Edits to a minibinder against a Streptomyces histone deacetylase

One glutamate stood out in the site on the target, a histone deacetylase from Streptomyces: it sat on a helix, paired with arginines from a loop of the starting 63-residue minibinder. All structures and binding effects described here were computed, not measured.

Target sequence: MRAERLGRYLAACRDPAAPRASRAVVTAGTVYFATESRRWGGGRALCDPGAPGTVWARAYLLTAGQFSDIAAQEMYRTAGEDLDLSEVVARGRVEFGPGRYETVVCCGEPAGVPLLTFTAPWALGEVTLRPPAGAYLWQIAAGLREAGAWDDEEIVRYLATRPGAAGRWGVAELRGLIAGDFPKTG

Starting binder sequence: MIKLNGVEVDPDNAYVWLVDWRFGTRIPYRFVYKTKKGWKTLLAAFDDEDEAREFYQKLVEAA

A model of the two together, with the target as the first chain:
Amino acid sequence: MRAERLGRYLAACRDPAAPRASRAVVTAGTVYFATESRRWGGGRALCDPGAPGTVWARAYLLTAGQFSDIAAQEMYRTAGEDLDLSEVVARGRVEFGPGRYETVVCCGEPAGVPLLTFTAPWALGEVTLRPPAGAYLWQIAAGLREAGAWDDEEIVRYLATRPGAAGRWGVAELRGLIAGDFPKTG
Amino acid sequence: MIKLNGVEVDPDNAYVWLVDWRFGTRIPYRFVYKTKKGWKTLLAAFDDEDEAREFYQKLVEAA
Repeated sequence: MRAERLGRYLAACRDPAAPRASRAVVTAGTVYFATESRRWGGGRALCDPGAPGTVWARAYLLTAGQFSDIAAQEMYRTAGEDLDLSEVVARGRVEFGPGRYETVVCCGEPAGVPLLTFTAPWALGEVTLRPPAGAYLWQIAAGLREAGAWDDEEIVRYLATRPGAAGRWGVAELRGLIAGDFPKTG
Repeated sequence: MIKLNGVEVDPDNAYVWLVDWRFGTRIPYRFVYKTKKGWKTLLAAFDDEDEAREFYQKLVEAA
């Protein structure tokens, strides 16, 4: 992780305390790249938890209030109001809005504590793939490396096989990117 | 009290795992702006600084 990035979300929460724990996790589904930002010139990461495959991530143990205040920043909702998470825990999924990170999915409940993530309301096949920019991939690769569960070759193969990156980013290019051979772009 | 990943968790506090597969590719911004009712704060995450700047300009114009 880019623990610095989570810290920016937490600083704006009602409770700005650091996460109580963090760990690498693997959940069901597919990360893919679609939708192009005008500034990045490339696809952005999206997740389809219903698609075949695995999602490599880092999980942070937070209060439901901290989660709700982070969600407000992702969904442009009024801060300081708790989301009703009971339905997502009970039903596995709730759409809070139409945006690409405004659906909450429960990916499991290890030791009775739900794994929640932000995703799009649409499936992988409902959106046009777009290759991501190198700087965007670099940020994700850096986070995967920080999580401590994957070596560089595993990270390269994971990223090279994501829909949107496959066929557009080769293994050699990705090795160069994560070794620092590509300059970062803003 | 329950333990999760070596940390005791008070079951009377609702806890969740936030699963982050993007690894911080969006940046949250804090906007402070003046309205007729006084100063307001809005928090929003964006993919880049230029998106955030455009959003802020619209907030100020509407206020």

That glutamate was the target's E74, and its partners were binder R22 and R26. Just before their loop, the binder's third strand ran between two target segments, making backbone hydrogen bonds to R58, Y60 and L62 on one side and P114 and L116 on the other. The starting binder served as the running best until a design surpassed it.

When Y15Q+A45S was introduced, predicted binding was greatly weakened. Binder Y15, in the third strand, had rested against target R20, L61, L62 and T63, while A45, in the fifth, touched target Y9 and bonded through its backbone to Q73 and Y76. Both edits made nonpolar contact surfaces more polar, but the design could not be placed reliably and neither could be singled out.

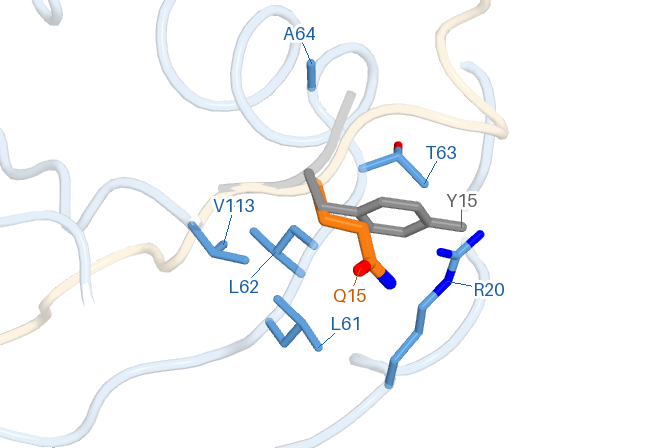
Y15Q near target R20, L61, L62 and T63, with the old side chain gray, the new one orange and target residues blue. Throughout, dashed lines are the polar contacts of just the one model drawn; a bond that most other predictions lack is treated as absent in the text.

The edit L43S raised predicted affinity. In the binder's fifth strand, leucine had touched target A12; serine instead lay against target Q73 and hydrogen-bonded to it. A small side chain may fit better beside that glutamine, even though binder A45 lost its backbone bond to target Y76. This design became the running best.

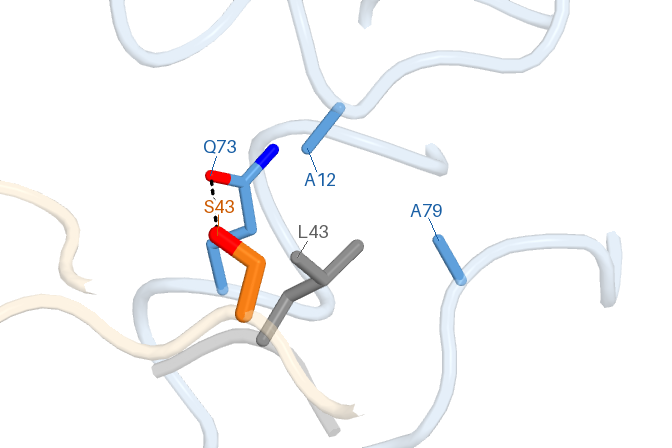
L43S with target A12, Q73 and A79.

With G24A, modelled binding went down sharply. The binder's loop glycine had made a backbone hydrogen bond to target R5, and the alanine design had no dependable placement. Glycine permits tight spacing and unusual backbone angles, so the added methyl group may have crowded or strained the loop.

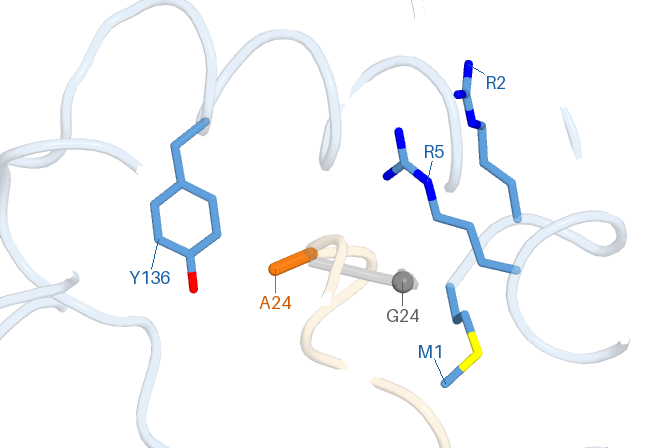
G24A near target R2, R5 and Y136.

Introducing R26D left predicted binding far weaker. In the same binder loop, arginine had formed a salt bridge with target E74, hydrogen-bonded to Y76 and lain against Y101, despite the like charge of target R100 nearby. No reliable complex emerged. Aspartate is much shorter and would probably be repelled by E74.

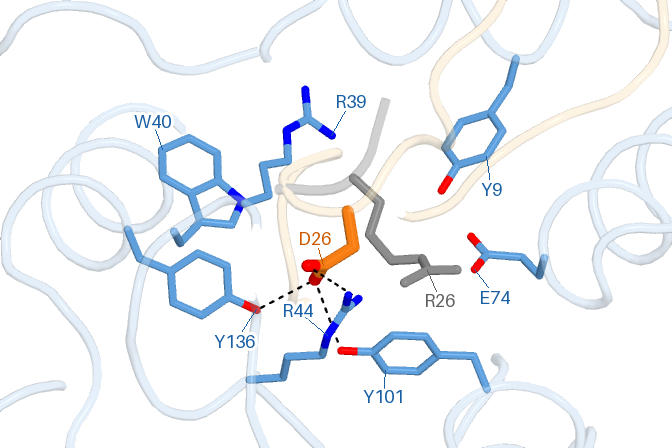
R26D near target R44, E74 and Y101.

The pair P28A+K37E raised computed affinity. In the binder's fourth strand, A28 kept proline's contacts with target R8 and Y9 and added a backbone hydrogen bond to R8, perhaps because the backbone was freed from proline's ring. Binder loop position 37 had no lasting target contact before or after, though its charge reversal could still have contributed. Both edits joined L43S in the running best.

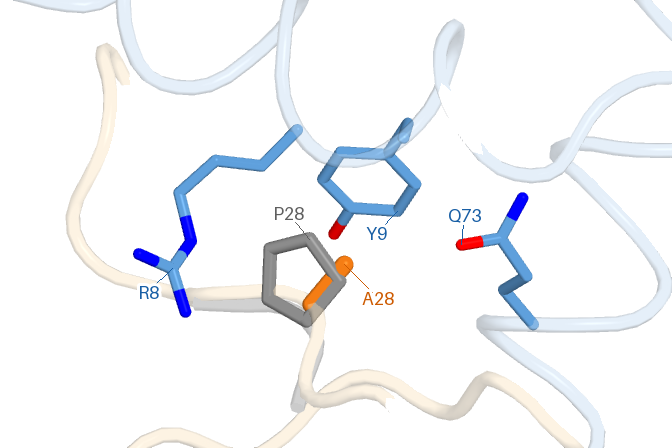
P28A with target R8, Y9 and Q73.

With V16R+D48A, predicted binding fell steeply. Binder V16 had bonded through its backbone to target L62 and nestled against F67, P114 and L116, an unpromising setting for a long, charged side chain. Binder loop residue D48 had touched target R39 and hydrogen-bonded to its backbone, which an alanine side chain cannot do. The design had no trustworthy placement, and either edit might have been responsible.

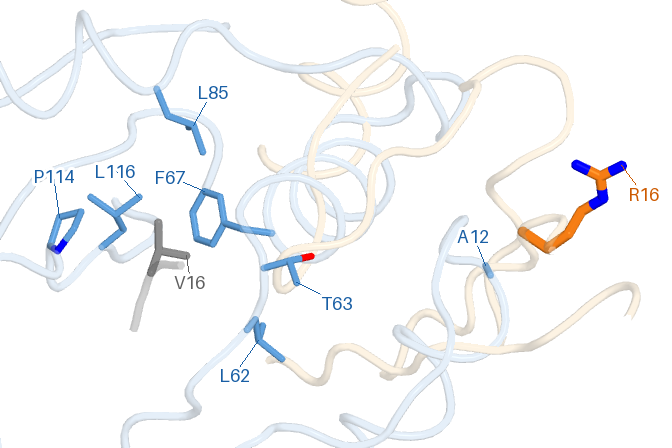
V16R near target L62, F67, P114 and L116, with the variant laid onto the earlier design's pose.

When Y15Q+F23A was introduced, modelled binding was weakened. Binder Q15 still touched target L61 but lost R20 and T63. In the binder loop, A23 kept target I140 and G143 but gave up phenylalanine's contacts with A57, R58 and L144 and its backbone bond to Q139. The reduced contact at either position could explain the decline. Y15Q was evidently compatible with a defined complex in this background.

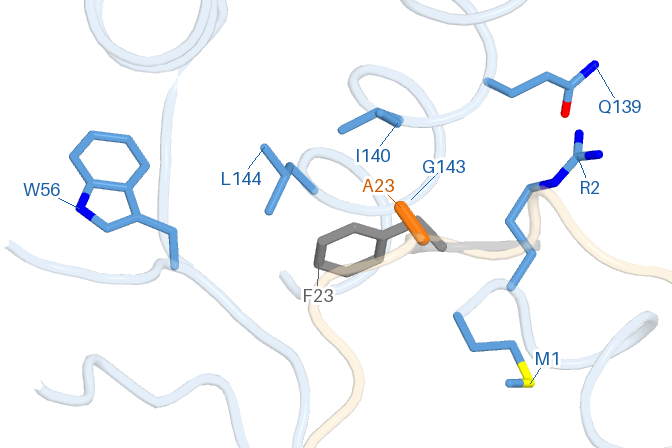
F23A near target W56, I140, G143 and L144.

The combination D48K+F55W lowered predicted affinity severely, and no convincing complex was found. Lysine put a positive charge where binder D48 had met target R39, while tryptophan enlarged a residue of the binder's helix that had rested on target Y76. Repulsion and crowding were both plausible, and this design did not separate them.

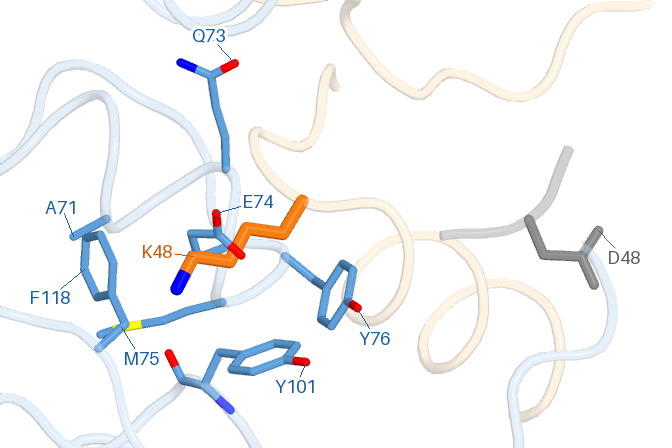
D48K in a view of target E74, M75, Y76 and Y101, with the variant laid onto the earlier design's pose.

With L4Q, computed binding stayed about the same. Leucine in the binder's first strand had touched target L61 and V113, and glutamine kept only V113. That nonpolar contact with L61 seemed dispensable, but the edit offered no gain and was not kept.

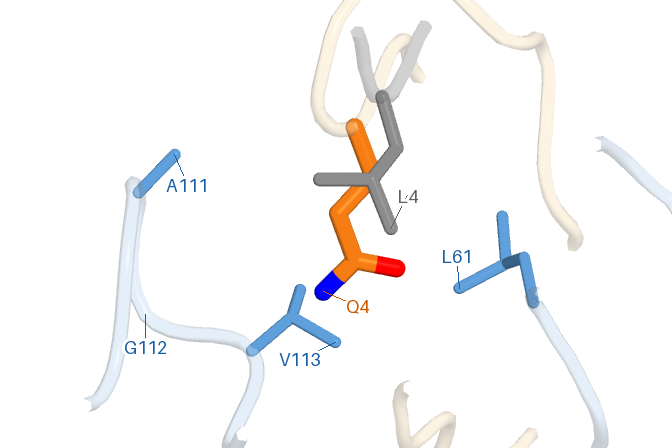
L4Q beside target L61 and V113.

Introducing D47Y greatly weakened predicted binding. The binder's loop aspartate had lain against target R44 in a salt bridge, and the tyrosine design could not be positioned with confidence. Trading a compact acid for a bulky neutral ring probably suited this arginine-rich patch poorly.

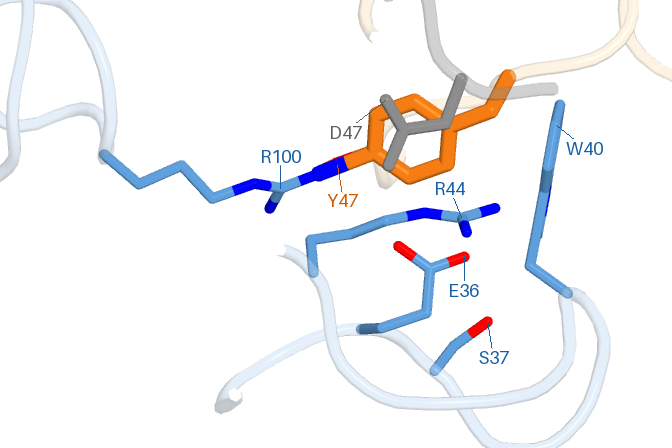
D47Y near target W40, R44 and R100.

The edit A28S kept predicted affinity essentially unchanged. Binder S28 preserved alanine's contacts with target R8 and Y9 and added a hydrogen bond to Q73, while binder S43 lost its own bond to that glutamine. One hydroxyl may simply have replaced the other. Alanine stayed in the running best.

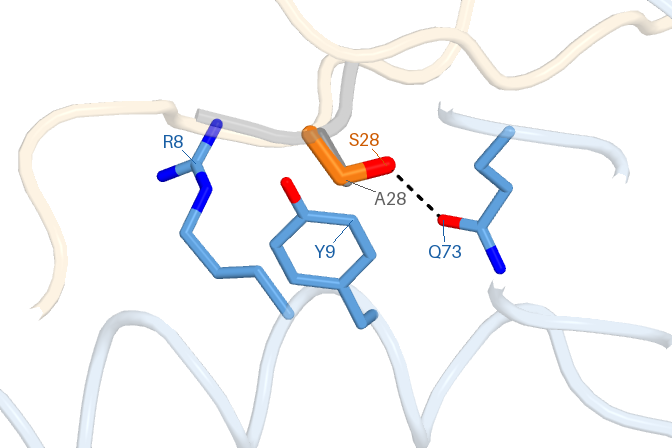
A28S with target R8, Y9 and Q73.

With A45E, modelled binding went down a long way. Binder E45 retained alanine's contact with target Y9 and its backbone bonds to Q73 and Y76, but its side chain now pressed against Q73 and E74. Placing one carboxylate beside another was the likely cost. Binder L4 and V7 also lost their target contacts, suggesting a wider shift.

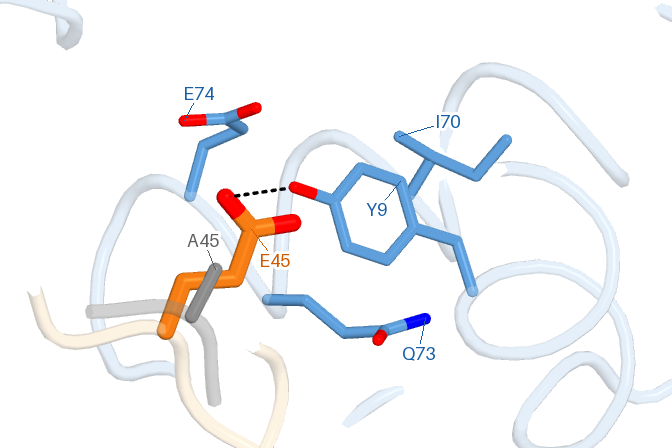
A45E among target Y9, I70, Q73 and E74.

When R26W+I27T was introduced, predicted binding was weakened. Binder W26 still touched target Y101, but exchanged the salt bridge with E74 for a hydrogen bond and lost the bond to Y76. Binder T27, in the fourth strand, kept isoleucine's contacts with target R5 and R8 and added a bond to the R5 backbone. The lost charge pairing would fit the R26D result, although I27T could have shared the cost.

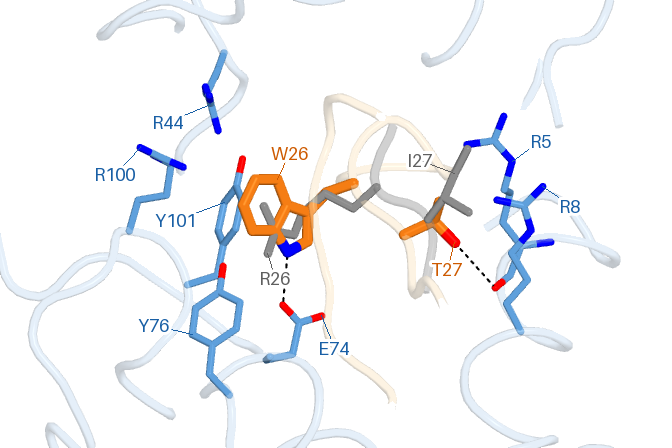
R26W+I27T with target R5, R8, E74, Y76 and Y101.

The pair W21T+F23Q raised predicted affinity. In the binder loop, T21 gave up tryptophan's contacts with target V31, A45, L46 and Y101, but kept C47, V55 and the hydrogen bond to T117, which it now sat snugly against. Binder Q23 touched less of the target than phenylalanine had, yet retained I140 and L144, the latter beyond alanine's reach, and hydrogen-bonded to the backbone of target W56. A less bulky loop with well-placed polar groups may have seated better, though neither edit was tested alone. Both entered the running best.

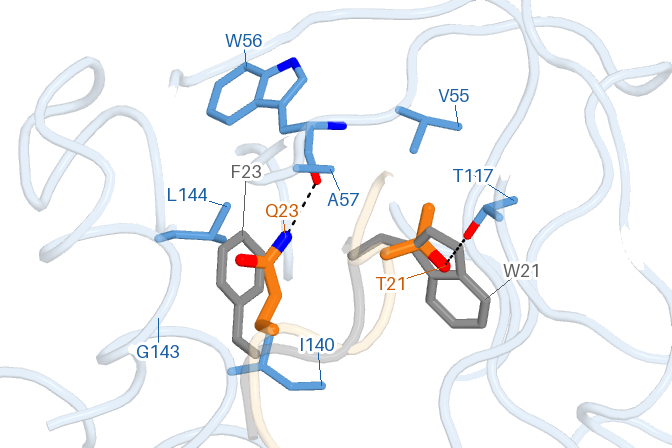
W21T+F23Q among target V55, W56, T117, I140 and L144.

With T21N+D47E, computed binding dropped sharply. Binder N21 kept target C47, V55 and the hydrogen bond to T117, but no longer fitted closely against T117. Binder E47 held the salt bridge with target R44, lost one with R100 and reached hydrogen bonds with Y101 and Y136. These changes did not readily explain so large a decline, or show which edit caused it.

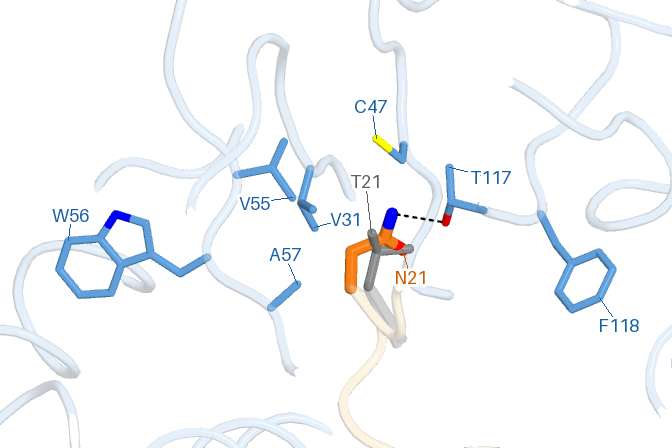
T21N near target C47, V55 and T117.

Introducing A14P+S43A left predicted binding essentially unchanged. Binder P14, in the loop before the third strand, kept the backbone bond to target A64 and also leaned against that residue. Binder A43 still touched target Q73 without serine's hydrogen bond. Small size may therefore have mattered more than the hydroxyl at position 43, unless the two edits offset each other. Neither was kept.

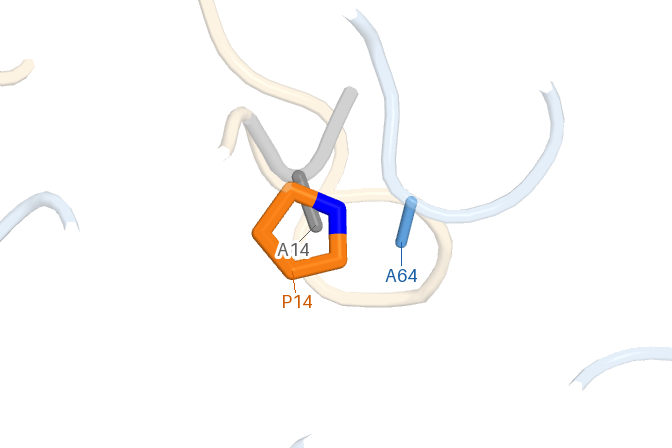
A14P beside target A64.

The edit T25V lowered modelled affinity. Valine in the binder loop kept threonine's contacts with target Y136 and Q139 and added I140 and a backbone bond to R5. Elsewhere some contacts were gained, while others, including binder R22 with target F118, were lost. The contacts gave no clear explanation, and threonine was retained.

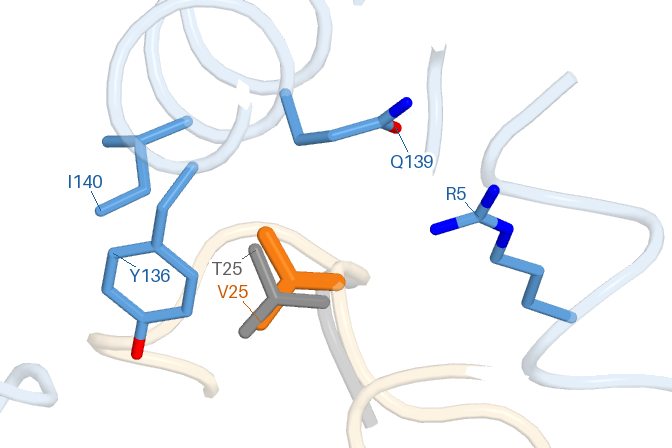
T25V with target R5, Y136, Q139 and I140.

The best design overall carried W21T+F23Q+P28A+K37E+L43S. It was predicted to bind far better than the starting binder, with a confidently modelled interface.

Final binder sequence: MIKLNGVEVDPDNAYVWLVDTRQGTRIAYRFVYKTKEGWKTLSAAFDDEDEAREFYQKLVEAA

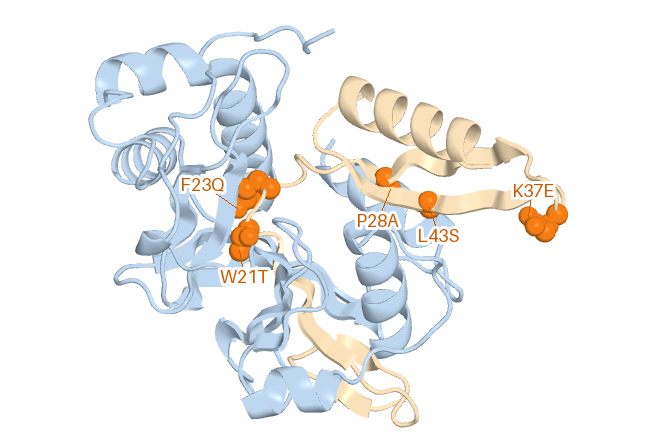
The final complex, with the target pale blue, the binder pale orange and side chains that differ from the start as orange spheres.

Against this target, the predictions favored a central binder strand with its backbone bonded to both flanking target segments and with nonpolar side chains: V16 and L18 toward target F67, W17 against L61 and V113, and V19 against L115 and L116. Most of that strand went unedited, so its importance was inferred from contacts. In the following loop they favored T21 and Q23 together, hydrogen-bonding to target T117 and W56, then glycine at 24, threonine at 25 and arginine at 26, which shared target E74 with binder R22. Small residues suited binder positions 28, 43 and 45 around target Y9 and Q73, and aspartate suited 47, facing target R44 and R100.

The predictions argued against acids at binder positions 26 and 45 near target E74, a side chain at 24, valine at 25 and a bulky ring at 47. Charge at 16 and changes at 48 or 55 also looked risky, though these were tested only in pairs. Binder positions 4 and 14 appeared more forgiving.